The target is a RES domain-containing protein from Alphaproteobacteria.

Target sequence: MAKVWDEISGRFYRVLFEADRSVVLDGAKSPEGRFHHDGQPALYLSPSAEWAARAIDVYRRAGDPPRSTVPLKVDRAKIVDLRKASHCAALSINAEDAAIPWRPQRSRGDRADSWKLAEVVRASDADGMIYTARSARERWHLVLFRWNGSGGPTVAVTDLPAID

Starting nanobody, numbered sequentially along the chain: QVQLVESGGGLVQSGDSLRLSCTASGRSLSDLEMGWYRQAPGKRRELVADIFNDGNTEYADSVKGRFTISRDNTKDTVYLQMNSLKPEDTAVYYCNAESELDPDAYWGKGTQVTVSS

Backbone model:
């Protein structure tokens, strides 16, 4: 019987504006993202401080508010790993749907294929999923759909130094 | 500091062409999904054109056949060639990159395109 998820604990990094650091555990503020819409909770995390720093470099503009990369400890997250065919098969999902550009679909008024994939994972016993960057398969990230509630994974700010 | 800067907007007449540029200083754009967006007065910001690191492109239906997005990695610049402009193309145009990690976007000043009839 194919496993649906792996249990993951470890250190992860969230990038956010410095002004929002006090609410680092609230998740994404935008109403829509790659794997969330309409107020659905989503916490996007990187396993690598270097990959997190790379992700902010593309946003810098004149007048940009400062950002922080905040280290977090994740404990006992049940994770569908989209890199693993067995996890995808167990949920009848196509991992390539996570890579279909969601912004063009939304511009046309369509539901994003990455949202449909995320809805299957949200409806399962898993707390989130691992996905890869569309531009570089060696980079992977974690998105949590639930945390710090009853029965879910815990996420806490660690005392490790943040990367600016 | 690294900055994305839009340029090339202006006032033109219906049927004219313009080319917008989105240039990064201090970093490569070659591995990024880059997009052009626009926001007309009183309307939501919408994606106009998108280009991926493999060179594939996507367009809003309203601009297909008239607009072309392209990338010159030697100049760290993404272009939007806008042909057969219409008054409804009037908007502030923005370029931006999708972050592989952070879904929240910061939008700069953009560049104004005004198309008179």
């Amino acid at each position: 019987m194919a496993k649906v998820w792996d249990e993951i604990s470890g250190r992860f990094y969230r990038v956010l504006f410095e002004a929002d650091r006090s609410v680092v555990l609230d998740g994404a503020k935008s109403p829509e993202g790659r794997f969330h819409h309409d107020g659905q909770p989503a916490l996007y995390l990187s396993p690598s401080a270097e990959w997190a720093a790379r992700a902010i470099d593309v946003y810098r503009r004149a007048g940009d508010p400062p950002r922080s990369t905040v280290p977090l400890k994740v404990d006992r997250a049940k994770i569908v790993d989209l890199r693993k065919a067995s996890h995808c098969a167990a949920l009848s999902i196509n991992a390539e749907d996570a890579a279909i550009p969601w912004r063009p679909q939304r511009s046309r008024g369509d539901r994003a294929d990455s949202w449909k994939l995320a809805e299957v994972v949200r409806a399962s016993d898993a707390d989130g999923m691992i996905y890869t960057a569309r531009s570089a398969r060696e980079r992977w990230h974690l998105v949590l759909f639930r945390w710090n509630g009853s029965g879910g994974p815990t996420v806490a700010v660690t005392d490790l130094p943040a990367i600016d | 500091q690294v900055q994305l800067v839009e340029s090339g907007g202006g006032l033109v007449q219906s049927g004219d062409s313009l080319r917008l540029s989105c240039t990064a200083s201090g970093r490569s754009l070659s591995d990024l999904e880059m997009g052009w967006y626009r926001q007309a007065p009183g309307k939501r910001r919408e994606l106009v054109a998108d280009i991926f690191n493999d060179g594939n492109t996507e367009y809003a239906d309203s601009v297909k056949g008239r607009f072309t997005i392209s990338r010159d990695n030697t100049k760290d610049t993404v272009y939007l060639q806008m042909n057969s402009l219409k008054p409804e193309d009037t908007a502030v145009y923005y370029c931006n990159a999708e972050s592989e990690l952070d879904p929240d976007a910061y939008w700069g000043k953009g560049t104004q395109v005004t198309v008179s009839s």

All structures and outcomes described here come from computed predictions, and no affinity was measured.

## Variant 1: E100Y

The CDR3 replacement E100Y was predicted to weaken binding greatly. In the parent, here the starting nanobody, Glu100 formed a salt bridge with target Arg139, hydrogen-bonded to His141 and, through its backbone, to Tyr131, and lay against Ala133. The variant could not be placed reliably on the target. Tyrosine is bulkier and uncharged, so it probably could not reproduce this polar network. The parent was kept.

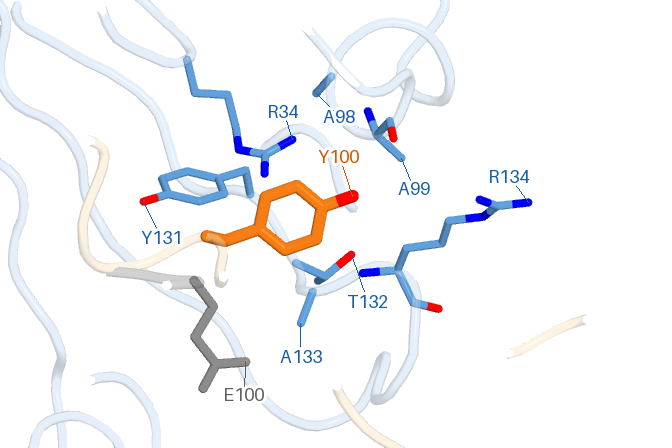
E100Y near target Tyr131, Ala133 and Arg134, with the old side chain gray, the new one orange and target residues blue. Throughout, dashed lines are the polar contacts of just the one model drawn; the text goes by what most predictions agree on, which may be fewer bonds.

## Variant 2: R27G

R27G, in CDR1, left predicted binding essentially unchanged. Arg27 had rested against target Asp57, whereas glycine made no persistent contact. Since the whole side chain could go with little effect, it apparently contributed little. The parent was retained.

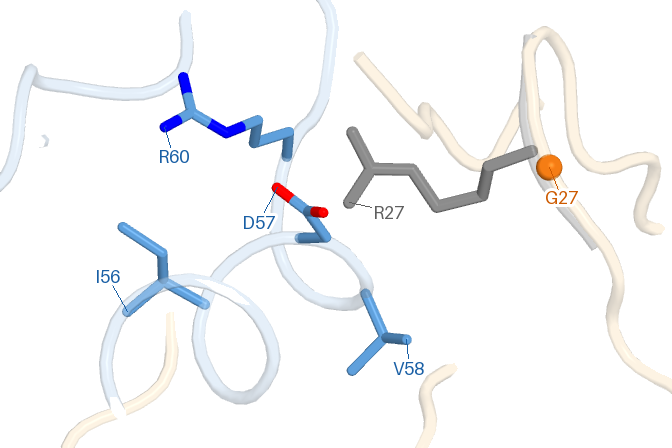
R27G beside target Ile56, Asp57, Val58 and Arg60.

## Variant 3: E58Y

With E58Y in CDR2, the nanobody was a better predicted binder. Glu58 had touched target Pro104 and formed a salt bridge with Arg108. Tyr58 lay against Pro104, Ser107 and Arg108 and hydrogen-bonded to Ser107. Broader coverage of this helix may have outweighed the lost charge pair. CDR3 contacts shifted as well: binder Asp102 gained target Ser30 and Tyr44, while binder Pro103 exchanged target His36 and Tyr44 for Ile56. This variant became the parent.

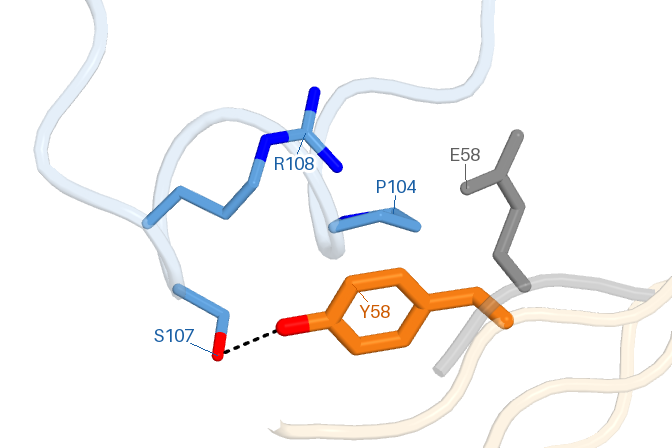
E58Y with target Pro104, Ser107 and Arg108.

## Variant 4: P103G

A large predicted loss followed P103G in CDR3. Pro103 had packed against target Ile56 and Tyr59, but the variant had no dependable binding pose. Glycine removes both the nonpolar ring and its restraint on the backbone, and either could have mattered. The replacement was dropped.

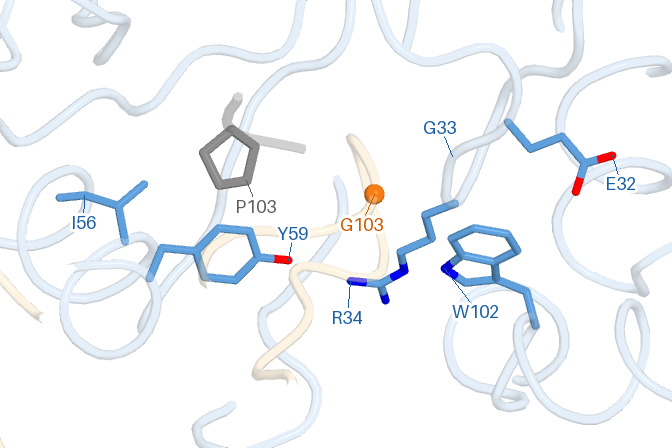
P103G laid onto the parent's pose, near target Ile56, Tyr59 and Trp102.

## Variant 5: F52Y

F52Y, in CDR2, was predicted to weaken binding. Phe52 had touched target Pro101 and Pro104, while Tyr52 kept only Pro101. Binder Glu33 also lost its salt bridge with target Arg103, and binder Leu47 its contact with target Ser107. The added hydroxyl found no hydrogen-bond partner on the target and may have displaced the ring from this nonpolar patch. Phe52 was kept.

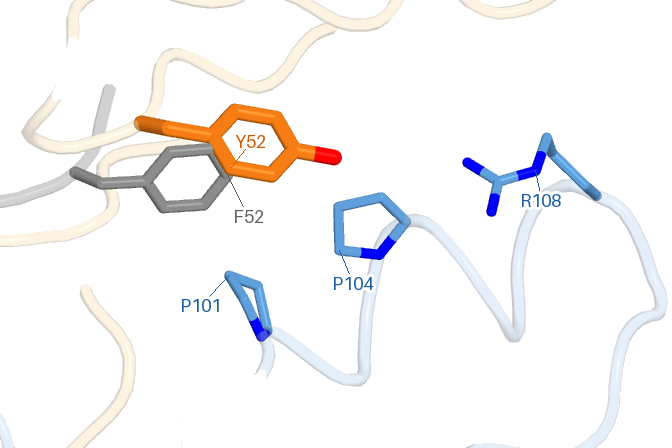
F52Y with target Pro101, Pro104 and Arg108.

## Variant 6: A105L

The CDR3 replacement A105L gave a predicted gain. Both alanine and leucine contacted target Tyr59, so the identity of the partner did not explain the difference. The larger aliphatic side chain plausibly covered more of the aromatic ring. Leu105 was carried forward.

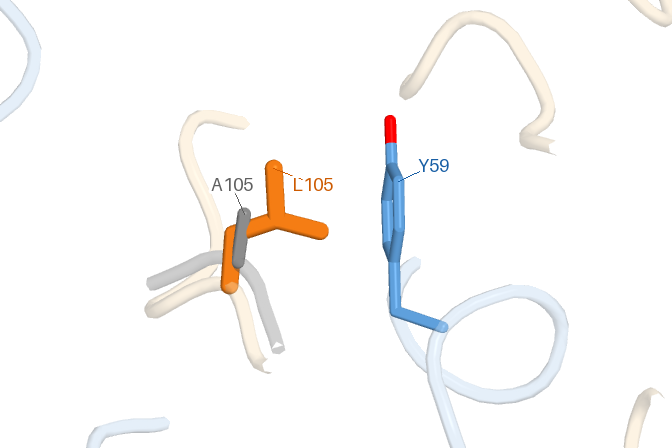
A105L beside target Tyr59.

## Variant 7: E33Y

E33Y, in CDR1, produced a much poorer predicted binder. Glu33 had formed salt bridges with target Arg103 and Arg134. Tyr33 packed instead against target Pro101 and Pro104, and binder Glu100 gained a hydrogen bond to the backbone of target Arg134. These additions apparently could not make up for removing a negative charge between two arginines. The parent stayed as it was.

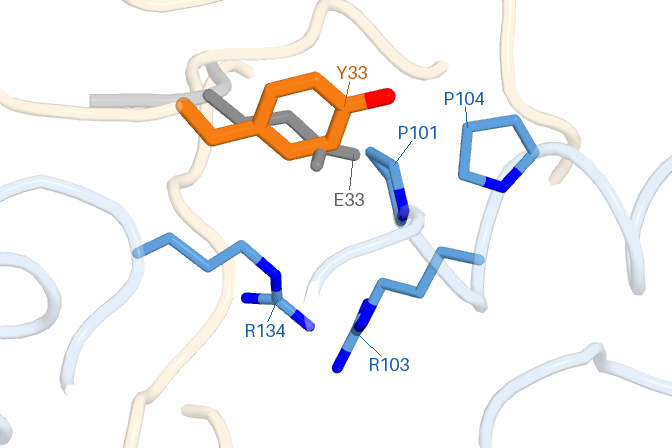
E33Y among target Pro101, Arg103, Pro104 and Arg134.

## Variant 8: E98T

Predicted binding was weakened sharply by E98T in CDR3. Glu98 had lain against the same two target arginines, Arg103 and Arg134, and formed a salt bridge with the latter. No convincing complex emerged for the variant. Threonine is short and neutral, and probably lacked both the reach and the charge for this basic site. Glu98 was retained.

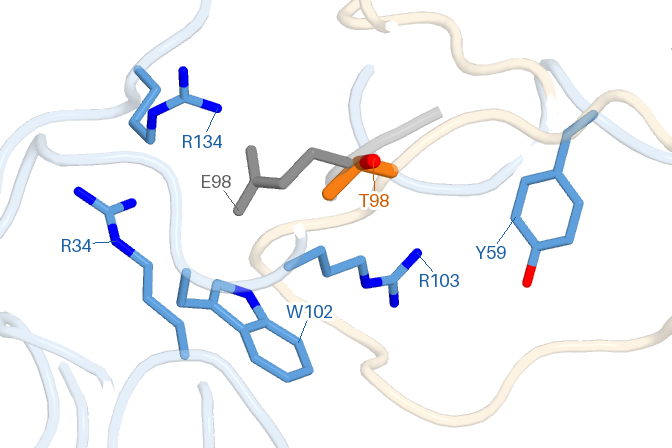
E98T near target Trp102, Arg103 and Arg134.

## Variant 9: N53I

N53I, in CDR2, was predicted to strengthen binding. Asn53 had only grazed target Ser135, whereas Ile53 packed against both Arg134 and Ser135. Even a polar loop offers nonpolar surface, such as the methylene groups of arginine, which isoleucine may have covered more effectively. This variant became the parent.

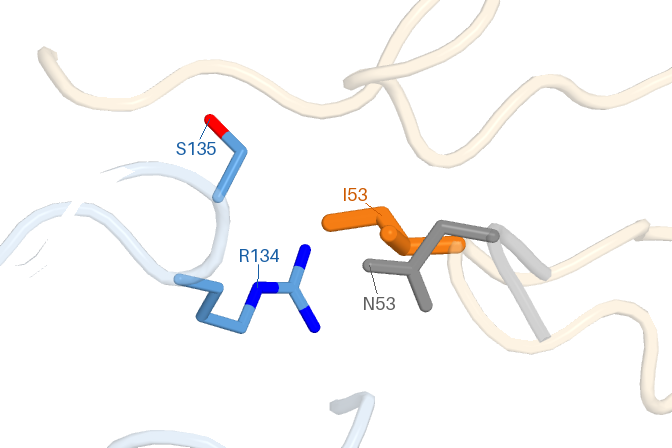
N53I with target Arg134 and Ser135.

## Variant 10: P103Y

The CDR3 replacement P103Y led to a large predicted loss. Where Pro103 had touched target Ile56 and Tyr59, Tyr103 reached Val15, Ala55 and Ile56 and hydrogen-bonded to the backbone of Ala52. Binder Ser99 also gained a hydrogen bond to target Tyr59. These added contacts did not explain the result. Because glycine had also fared badly, proline's control of loop shape was a likelier requirement than side-chain size. Pro103 was kept.

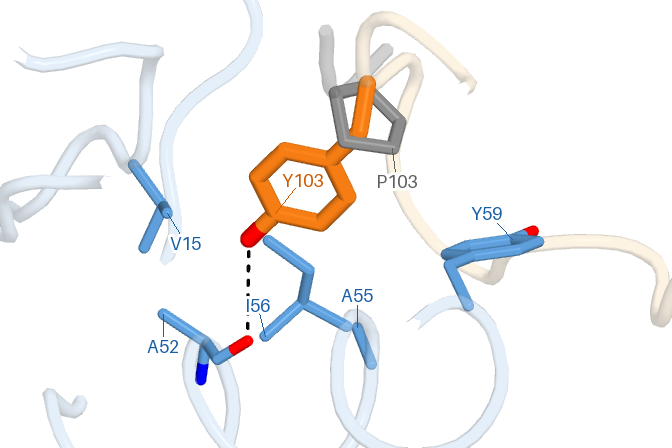
P103Y among target Val15, Ala52, Ala55, Ile56 and Tyr59.

## Variant 11: L32F/D104E

Combining replacements in CDR1 and CDR3, L32F/D104E was a poorer predicted binder. Phe32 touched target Val58, as leucine had. Glu104 gained a salt bridge with target Lys29 but lost Asp104's contact with Leu16 and its hydrogen bond to the Phe17 backbone, and it remained near the like-charged Asp20. Binder Glu100 meanwhile left target Arg139 and His141 for Arg34 and Arg134. That rearrangement may have been costly, but neither replacement could be blamed alone. Both were dropped.

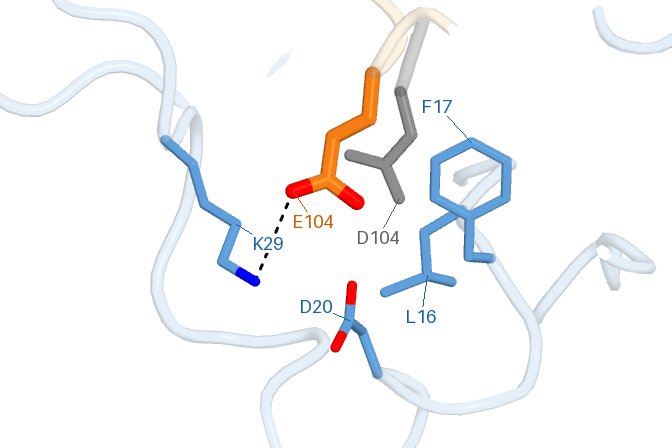
D104E with target Leu16, Phe17, Asp20 and Lys29.

## Variant 12: E100Y

Made in the current parent, E100Y again gave a large predicted loss. Glu100 had still been bonded to target Arg139, His141 and Tyr131, and the variant again lacked a reliable pose. The gains elsewhere had apparently not reduced the dependence on this CDR3 glutamate, and it was retained.

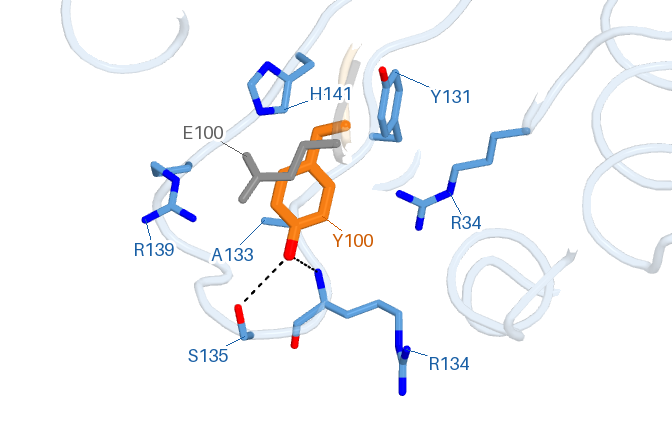
E100Y near target Tyr131, Ala133, Arg139 and His141.

## Variant 13: E100P/Y106T

The CDR3 pair E100P/Y106T was predicted to weaken binding severely. Pro100 kept the backbone hydrogen bond to target Tyr131 and touched Ala55 and His141, but lost the Arg139 salt bridge and the hydrogen bond to His141. Tyr106 had covered target Arg61, Gly63, Asp64 and Pro65. The smaller Thr106 touched Phe17 and Asp64 and hydrogen-bonded to Asp64 and the Tyr59 backbone. Binder Leu4 also lost its backbone pairing with target Arg60. Losing Glu100 was a plausible cause, given E100Y, although the two effects were not separated. The parent was kept.

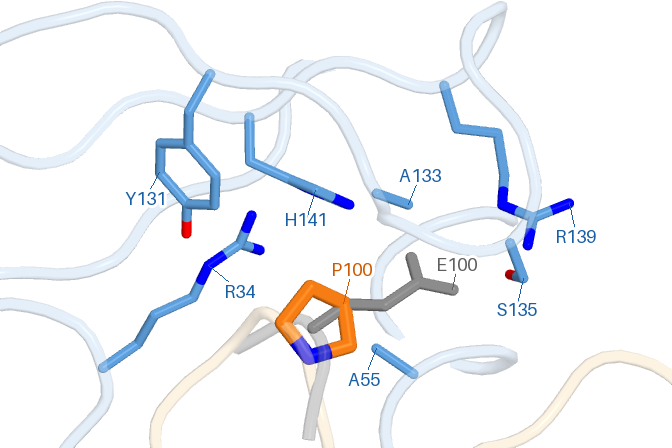
E100P near target Ala55, Tyr131, Arg139 and His141.

## Variant 14: L32T/A97G

A predicted gain came from L32T/A97G, in CDR1 and CDR3. Thr32 preserved leucine's contact with target Val58. Ala97 had packed against Val58 and made a backbone hydrogen bond to Tyr59. Gly97 instead paired backbone to backbone with Val58 and hydrogen-bonded to target Arg103. Binder Met34 and Leu4 gained contacts with target Val58 and Tyr59, respectively, although binder Tyr37 lost its hydrogen bond to target Arg103. Smaller side chains may have let this target loop settle closer, but their separate contributions were unknown. Both were carried forward.

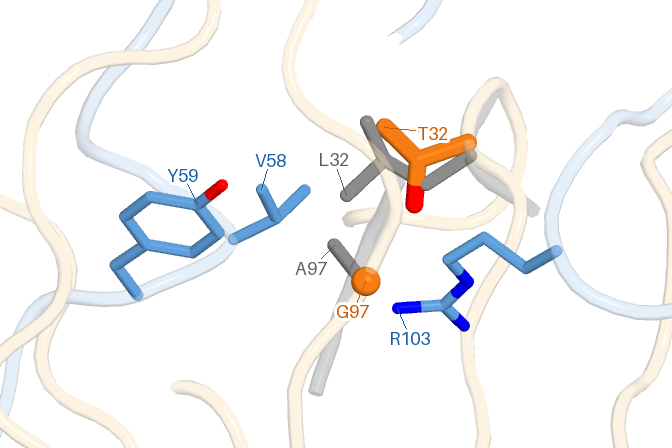
L32T/A97G with target Val58, Tyr59 and Arg103.

## Variant 15: I53T/S99K

I53T/S99K, in CDR2 and CDR3, was predicted to weaken binding. Thr53 only brushed target Ser135, giving up isoleucine's packing against that residue and Arg134. Ser99 had hydrogen-bonded to the target Ala55 backbone and rested against Tyr59, whereas Lys99 made only a backbone hydrogen bond to Tyr59. The salt bridge between binder Asp50 and target Arg103 also disappeared. Either replacement could have contributed, and neither was kept.

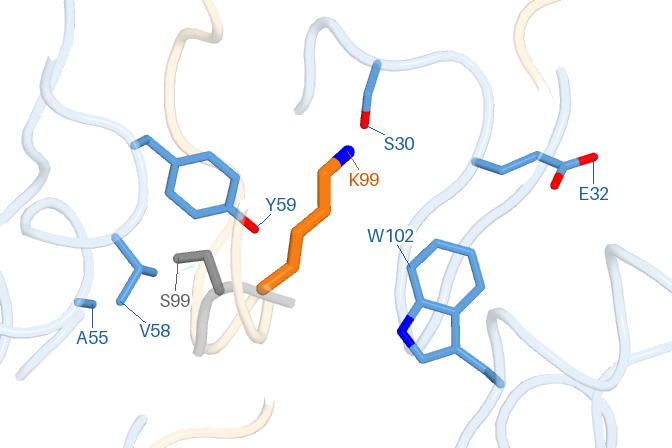
S99K near target Ala55, Val58, Tyr59 and Trp102.

## Variant 16: P103G/L105D

The CDR3 variant P103G/L105D was a far poorer predicted binder. Pro103 and Leu105 had both packed against target Tyr59, and without them no trustworthy pose was found. P103G alone had already caused a large predicted loss, so any further cost of placing a charge beside the aromatic ring could not be judged. The parent was retained.

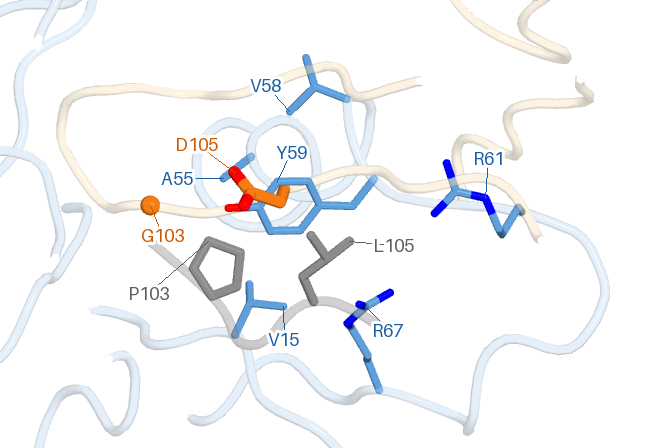
P103G/L105D laid onto the parent's pose, near target Val58, Tyr59 and Arg61.

## What the target favors

The best design was variant 14, which carried L32T/N53I/E58Y/A97G/A105L. It was a far better predicted binder than the starting nanobody, with a confidently modelled interface.

Final sequence: QVQLVESGGGLVQSGDSLRLSCTASGRSLSDTEMGWYRQAPGKRRELVADIFIDGNTYYADSVKGRFTISRDNTKDTVYLQMNSLKPEDTAVYYCNGESELDPDLYWGKGTQVTVSS

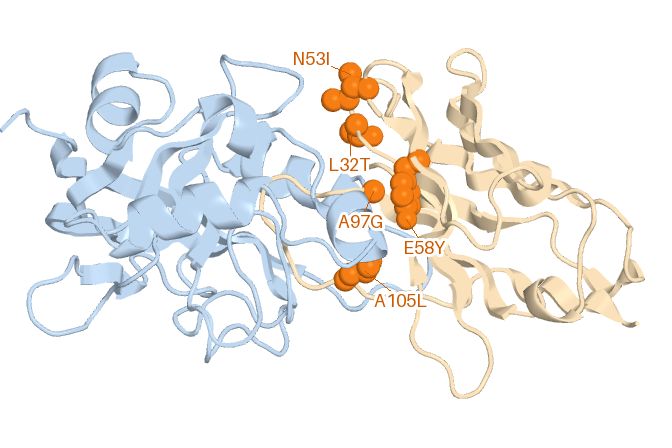
The final complex, with the target pale blue, the binder pale orange and side chains that differ from the start as orange spheres.

The predictions favored glutamates at binder positions 33, 98 and 100, facing target Arg103, Arg134 and Arg139. They also favored proline at binder position 103 and leucine at 105, both against target Tyr59. In CDR2, the preferred residues were phenylalanine at 52 against target Pro101 and Pro104, isoleucine at 53 against Arg134 and Ser135, and tyrosine at 58 along the helix bearing Ser107 and Arg108. Small residues at binder positions 32 and 97 were favored as a pair beside target Val58. Binder Leu101 made broad contacts, including target Tyr44 and His141, but was never varied.

The predictions argued against replacing those glutamates with neutral residues, exchanging binder Pro103 for glycine or tyrosine, or adding a hydroxyl to binder Phe52. Salt bridges were not equally valuable: the one at binder position 58 could be traded for aromatic packing, whereas new packing at position 33 did not make up for the lost charge.